Side-chain replacements in a minibinder against a DUF4440 protein

The target was a DUF4440 domain-containing protein from Flavobacteriales.

Target sequence: MQKPTMQVWTDAWKKADPEVFKNVYAENGLIFPPNKPVVVGKENILDFMKGGLGKVDVFFEADSLELSENLAFEYGVFKDVEAESGKVMGEGKYSVTWILENSVWKILCHSWEMPVKL

Starting minibinder: MSKEDALKRIEAIQKLFEYIHGKEFKGNKKLIAAFDEVFDSQNEELMKELFPGPSKKAIGMKEQINKVRAAAKQ

Co-folded model of the target and the binder:
């Protein structure tokens, strides 16, 4: 059983194909954007995020991954990077709950925070 | 965010909490502990925003939800 990896999210985001991106999430997946209402379901998640698809690269570094047969939980830090300059445009903390659907790891819950200042 | 939006957010976290604490995932103690710690921290920040003032200690997710529900009824 392979481990889930946020590289799948990073690649889908960079590809900027809406169908590829939304299918990173489980059918009834959730996102918890900073200081905003929960967004429920992969179609609504796409609608929330599609205006930004591929505009910056997003890289994740997991501080922890806990894995079982059909559930995984990770958390760590992320950076938004402008592709041409390599400039860090933003950074913060994230967590992801993964579920195994039809032998494919999908994001059940994705939450993140942006530090207000450094 | 509004108190109504905060309630919806916390209720969604509670449903997820109940799901991962269910019988299907019972053997995943380390995973569940990591989930609880991360989401308790996130909820703590939301609770500070909704109920400003000195806070002496963190409260658990059920107590957080009860406080927000009570406030939303007012």
């Amino acid at each position: 059983m392979q481990k889930p990896t946020m590289q799948v999210w990073t690649d889908a985001w960079k590809k900027a194909d809406p169908e590829v991106f939304k299918n990173v999430y489980a059918e009834n997946g959730l996102i918890f954007p900073p200081n905003k209402p929960v967004v429920v379901g992969k179609e609504n998640i796409l609608d929330f995020m599609k205006g930004g698809l591929g505009k910056v690269d997003v890289f994740f570094e997991a501080d922890s991954l806990e894995l079982s047969e059909n559930l995984a939980f990770e958390y760590g830090v992320f950076k938004d990077v402008e592709a041409e300059s390599g400039k860090v445009m933003g950074e913060g903390k994230y967590s992801v709950t993964w579920i195994l659907e039809n032998s494919v790891w999908k994001i059940l819950c994705h939450s993140w925070e942006m530090p207000v200042k450094l | 965010m509004s108190k109504e939006d905060a309630l919806k957010r916390i209720e969604a976290i509670q449903k997820l909490f109940e799901y991962i604490h269910g019988k299907e995932f019972k053997g995943n103690k380390k995973l569940i502990a990591a989930f609880d710690e991360v989401f308790d921290s996130q909820n703590e920040e939301l609770m500070k925003e909704l109920f400003p003032g000195p806070s002496k200690k963190a409260i658990g997710m059920k107590e957080q939800i009860n406080k927000v529900r009570a406030a939303a009824k007012q």

All structures and binding outcomes described here were predicted by computer, and none came from a laboratory experiment.

The first mutant made two replacements in the binder, R to Y at position 9 and N to Q at position 28. Predicted affinity was lower. R9, in the binder's first helix, had rested against target F32 and hydrogen-bonded to the backbone of target P33 and K36, while the binder's loop residue N28 only grazed target S68. The mutant could not be placed reliably on the target. Losing arginine's hydrogen bonds was a plausible cause, though the replacements were not separated.

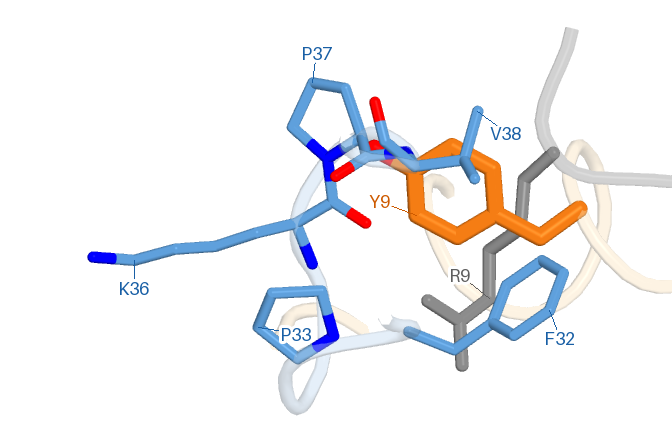
R to Y at position 9, overlaid on the earlier pose, with the old side chain gray, the new one orange and target F32, P33, K36, P37 and V38 blue. These views use one predicted model apiece and draw its polar contacts as dashes; a bond that most other predictions lack is treated as absent in the text.

Changing A to K at position 34 and Q to D at position 42 was expected to reduce affinity. In the binder's second helix, A34 had sat against target F73, and Q42 had hydrogen-bonded to target S111. No dependable complex emerged. A long, charged lysine may have fitted poorly beside the ring, or the shorter aspartate may have missed the serine.

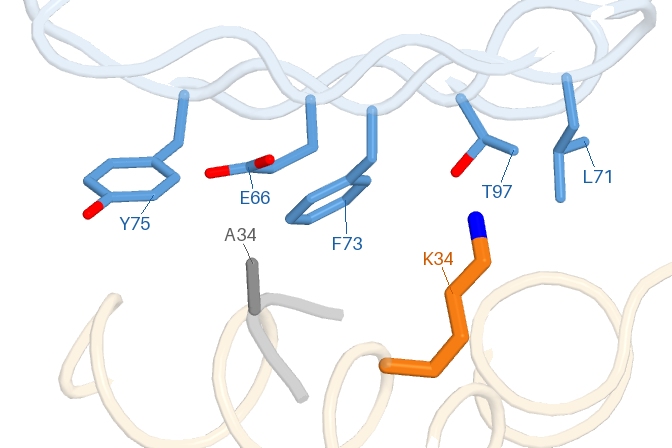
A to K at position 34, overlaid on the earlier pose near target E66, F73 and Y75.

With Y to H at position 19 and Q to L at position 42, predicted affinity fell below that of the starting design. Binder Y19 had leaned on target L108, and histidine offered a smaller, more polar ring. Leucine's side chain could not make Q42's hydrogen bond to target S111. Either loss could have mattered, but the mutant's placement was too uncertain to tell.

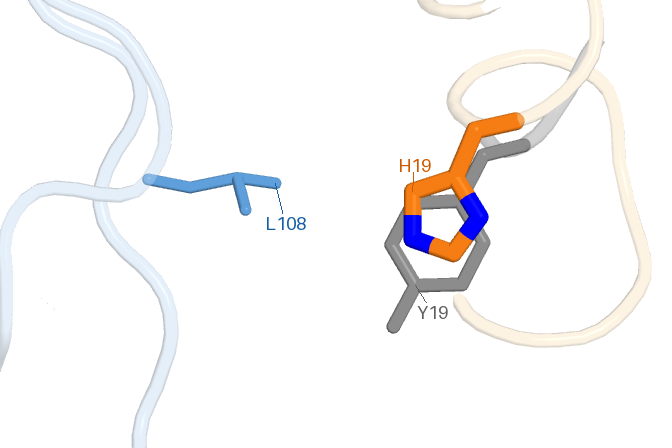
Y to H at position 19, overlaid on the earlier pose beside target L108.

A single replacement, F to L at position 35, lowered predicted affinity. Binder F35 had met target F73 from the second helix, and without it the binding arrangement was unclear. Since leucine is also hydrophobic, the size or flat face of the ring probably counted.

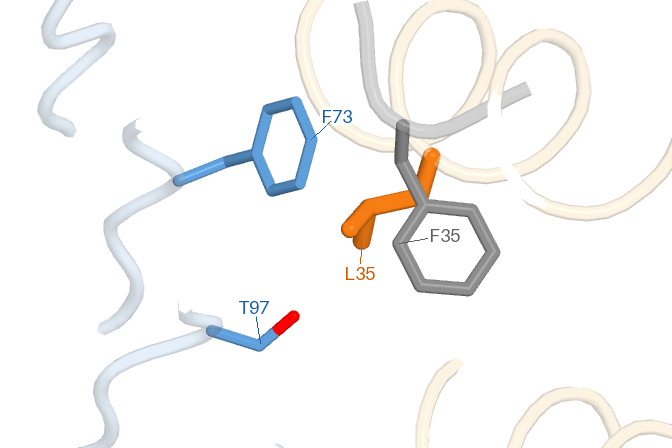
F to L at position 35, with target F73 and T97.

The mutant with I to Y at position 13 had lower predicted affinity. Binder I13 had nestled against target F32 from the first helix. The mutant gave no trustworthy complex, perhaps because tyrosine's ring and hydroxyl needed more room than the site offered.

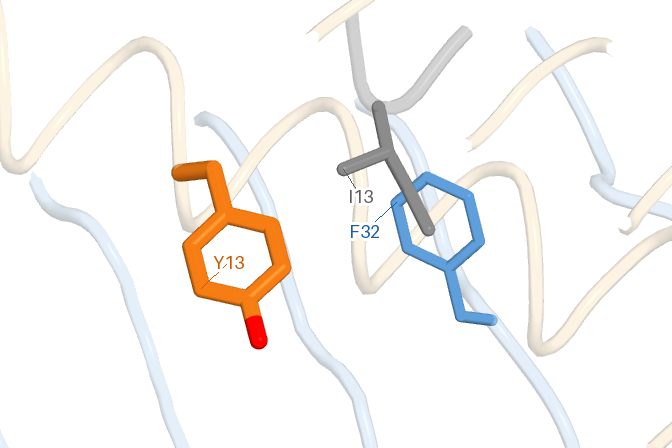
I to Y at position 13, overlaid on the earlier pose beside target F32.

Changing D to G at position 5 was expected to enhance affinity. Binder D5, early in the first helix, had lain against target P37, which glycine only brushed. Reduced contact did not explain the gain, although removing a charge beside a nonpolar proline may have helped in this sequence. This mutant became the best design so far.

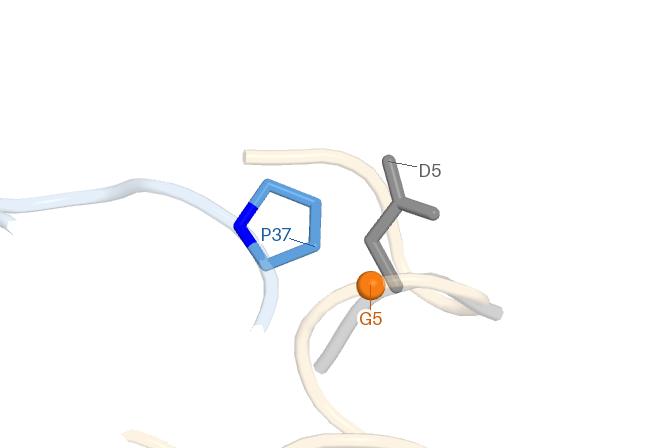
D to G at position 5, beside target P37.

Predicted affinity was far lower after N to L at position 28 and F to H at position 39. Binder N28 had little contact with target S68, but F39 reached from the second helix to target F32, F73, C109 and S111. Putting a smaller, polar ring between two target phenylalanines seemed the likelier problem, though there was no reliable complex or single replacement to confirm it.

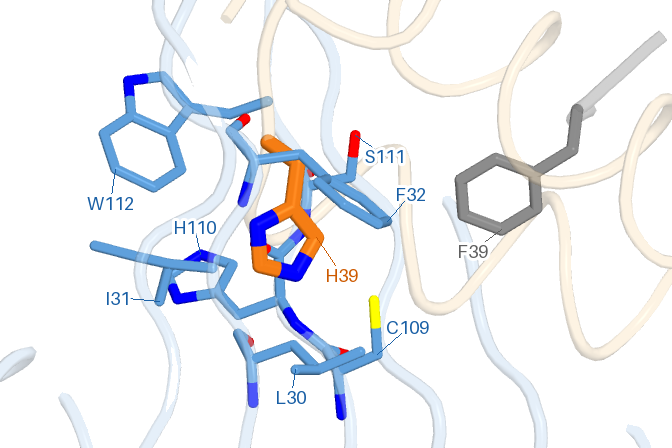
F to H at position 39, overlaid on the earlier pose near target F32, C109 and S111.

Combining R to Y at position 9 with A to M at position 12 was expected to reduce affinity greatly. Binder A12 had fitted against target F32 and V38, where methionine may have been too bulky. Tyrosine was also unlikely to reproduce arginine's hydrogen bonds to the target backbone. How this mutant would sit remained unresolved.

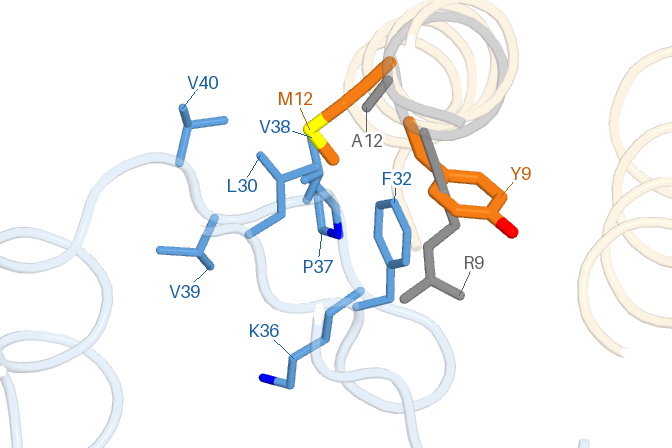
R to Y at position 9 and A to M at position 12, overlaid on the earlier pose near target F32, K36 and V38.

The next mutant carried I to V at position 20 and F to E at position 25, and its predicted affinity was higher. Binder I20 had pressed against target L71, whereas valine only skimmed target L71 and T97. In the binder's loop, F25 had covered target N70 and L71, while glutamate made no lasting contact.

Neighboring binder residues gained interactions, however. E24 now lay against target L71 and hydrogen-bonded to target S68, and N28 bonded to the backbone of target L67. Removing bulk may have let this region settle differently. Both replacements joined G5 in the best design so far.

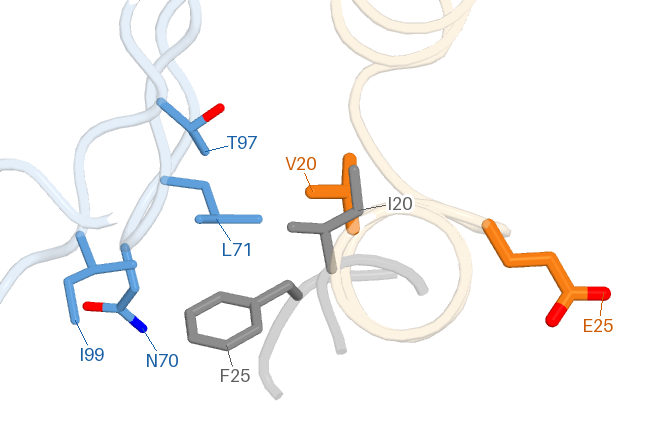
I to V at position 20 and F to E at position 25, with target N70, L71, T97 and I99.

Pairing R to L at position 9 with E to L at position 49 gave much lower predicted affinity. Binder E49 had made only glancing contact with target N35, so the loss of R9 was the stronger suspect. Leucine might still have covered target F32, but its side chain could not hydrogen-bond to the backbone of target P33 and K36. No convincing complex was obtained.

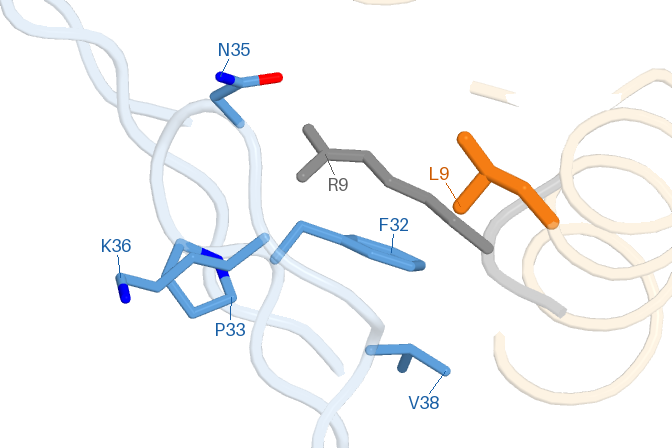
R to L at position 9, overlaid on the earlier pose near target F32, P33 and K36.

On its own, M to L at position 1 was expected to reduce affinity sharply. Binder M1 had stretched along the target loop at N35, K36 and P37, with a backbone hydrogen bond to N35. The mutant's position on the target was uncertain. Because leucine has the same backbone, the difference probably lay in how well methionine's flexible, unbranched side chain followed the loop.

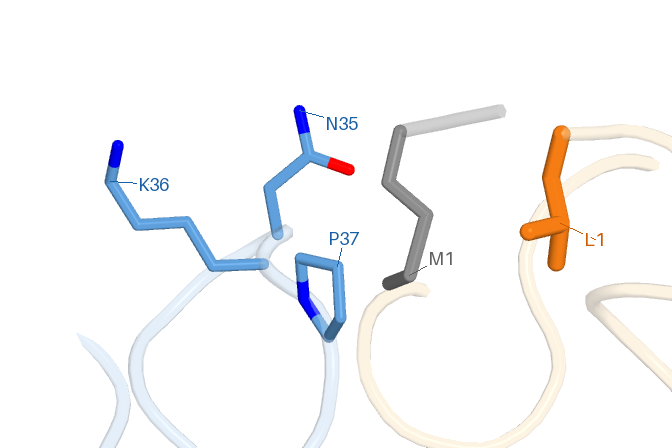
M to L at position 1, overlaid on the earlier pose beside target N35, K36 and P37.

After L to A at position 16, predicted affinity was far lower. Binder L16 had filled the space against target L108 and C109, while alanine scarcely reached target L30 and C109. The binder shifted, its E24 lost contact with target S68 and L71, and its N28 lost the bond to target L67. Leucine's bulk apparently helped position other parts of the interface.

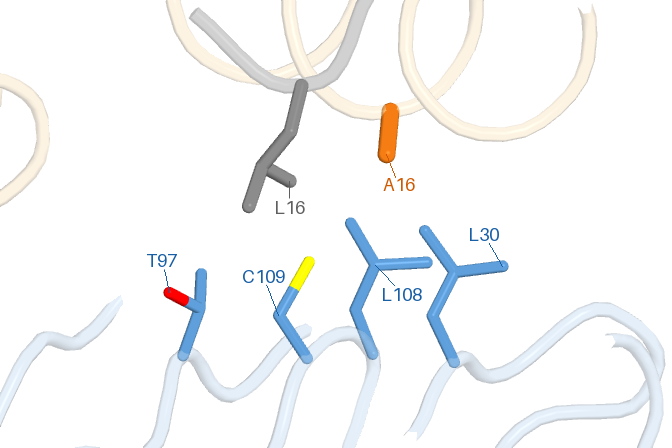
L to A at position 16, with target L30, T97, L108 and C109.

Changing G to D at position 5 left predicted affinity about the same. The restored aspartate lay against target P37 again. Glycine's earlier advantage did not show in this background, which suggested that the contact was not decisive. The best design so far kept G5.

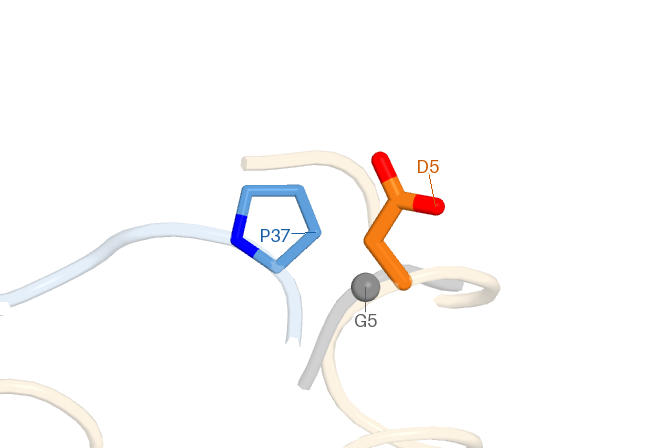
G to D at position 5, beside target P37.

Together, R to H at position 9 and A to Q at position 34 were expected to reduce affinity substantially. Histidine was probably too short for R9's bonds to the target backbone, and glutamine may have crowded target F73 where alanine had fitted. The mutant could not be positioned with any certainty. Every mutant lacking binder R9 had fared worse, although each carried a second replacement.

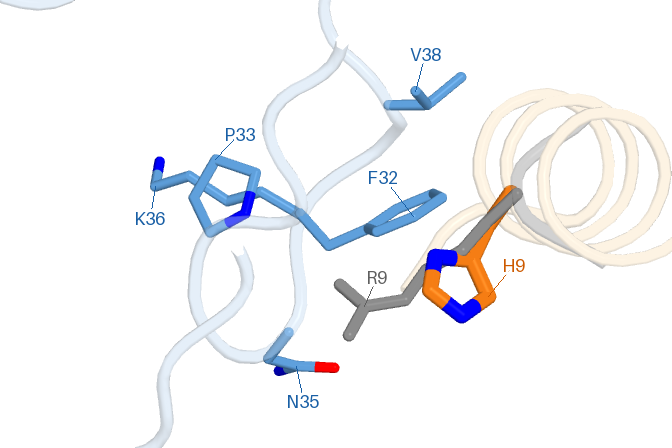
R to H at position 9, overlaid on the earlier pose near target F32, P33 and K36.

The replacement F to K at position 17 raised predicted affinity. Neither residue, in the binder's first helix, made sustained contact with the target, so the interface offered no explanation. Lysine favors helices and tolerates water well, and it may have suited the binder's own fold. K17 was carried forward in the best design so far.

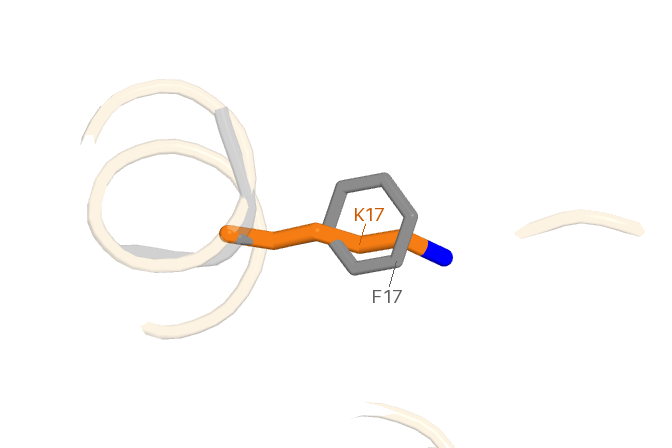
F to K at position 17, with no target residue close enough to be drawn.

For L to E at position 31 with F to Y at position 39, predicted affinity was much lower. Binder L31 had been tucked against target E66, L71, A72 and F73. Glutamate stayed beside E66 but left the hydrophobic three, hydrogen-bonding instead to the backbone of target L67 and S68. Binder Y39 met target F32, C109 and S111 but no longer F73, and binder V38 lost target Y75.

Elsewhere, binder K30 gained a salt bridge with target E66, and binder L16 reached target L30. These additions apparently could not repay the second helix's lost hydrophobic contacts.

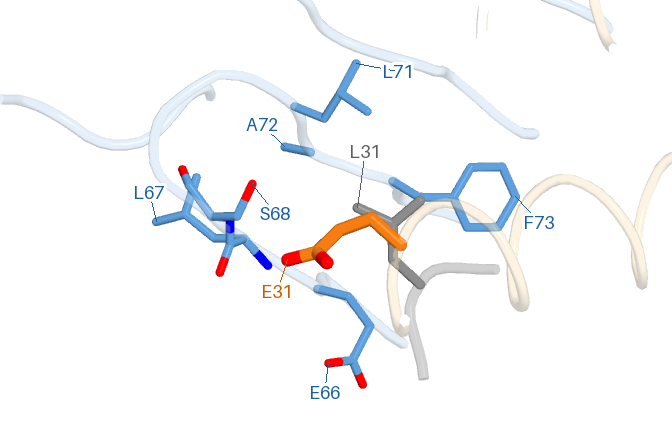
L to E at position 31, with target E66, L67, S68, L71, A72 and F73.

Changing N to Y at position 28 was expected to reduce affinity greatly. In the best design so far, binder N28 hydrogen-bonded to target E66 and the backbone of target L67. Tyrosine gave up those bonds and lay against target S68 and L71, suggesting that this loop position needed a short polar side chain more than added surface.

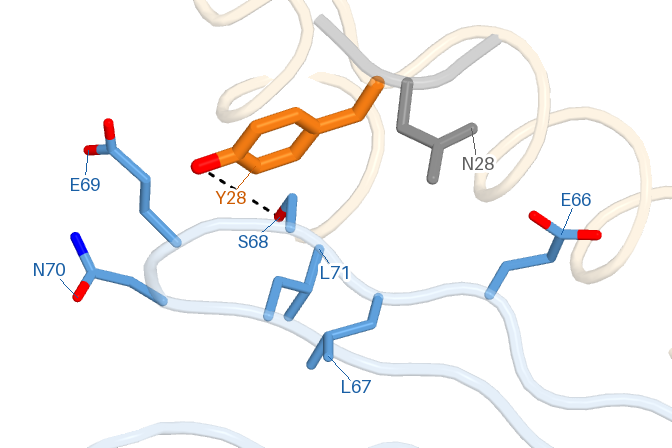
N to Y at position 28, with target residues E66 through L71.

A mutant with I to V at position 13 and L to F at position 16 had far lower predicted affinity. Valine kept isoleucine's contact with target F32. Phenylalanine kept target L108 and C109 and added L30 and T97, but binder F39 lost target F73. The larger ring may have wedged the surfaces apart, though a cost from the smaller valine could not be excluded.

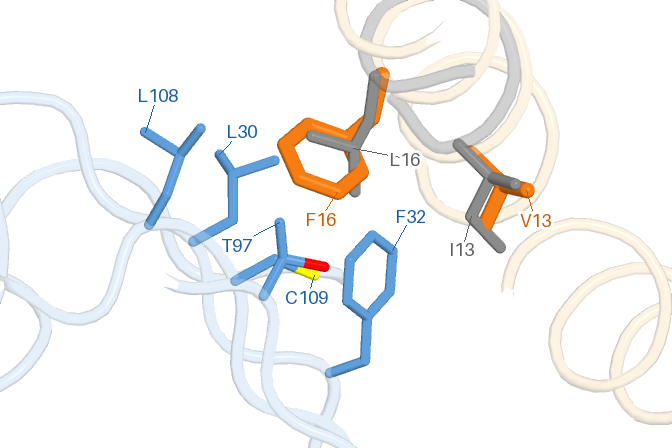
L to F at position 16 and I to V at position 13, with target L30, F32, T97, L108 and C109.

The best design overall carried D to G at position 5, F to K at position 17, I to V at position 20 and F to E at position 25. Its predicted affinity was far higher than that of the starting design, and its interface was modelled with confidence.

Final minibinder: MSKEGALKRIEAIQKLKEYVHGKEEKGNKKLIAAFDEVFDSQNEELMKELFPGPSKKAIGMKEQINKVRAAAKQ

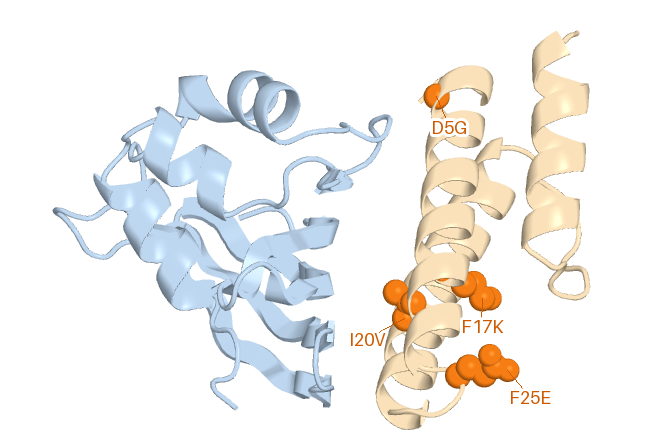
The final complex, with the target pale blue, the binder pale orange and the side chains that differ from the start as orange spheres.

The predictions favored a binder that covered the target's hydrophobic strands with side chains of closely matched size. On the first helix, that meant small A12 and aliphatic I13 against target F32, leucine at position 16 against target L108 and C109, and aromatic Y19 against target I99 and L108. On the second, L31, small A34, V38 and the rings of F35 and F39 gathered around target F73.

Around that core, the predictions favored flexible methionine at position 1 and well-placed hydrogen bonds: binder R9 to the backbone of target P33 and K36, binder E24 to target S68, binder N28 to target E66 and L67, and binder Q42 to target S111. Gains came at the margins or away from the interface, including less hydrophobic bulk at positions 20 and 25 together. The changes to avoid were polar groups in the hydrophobic core, resizing its side chains, and trading hydrogen-bonding residues for hydrophobic ones.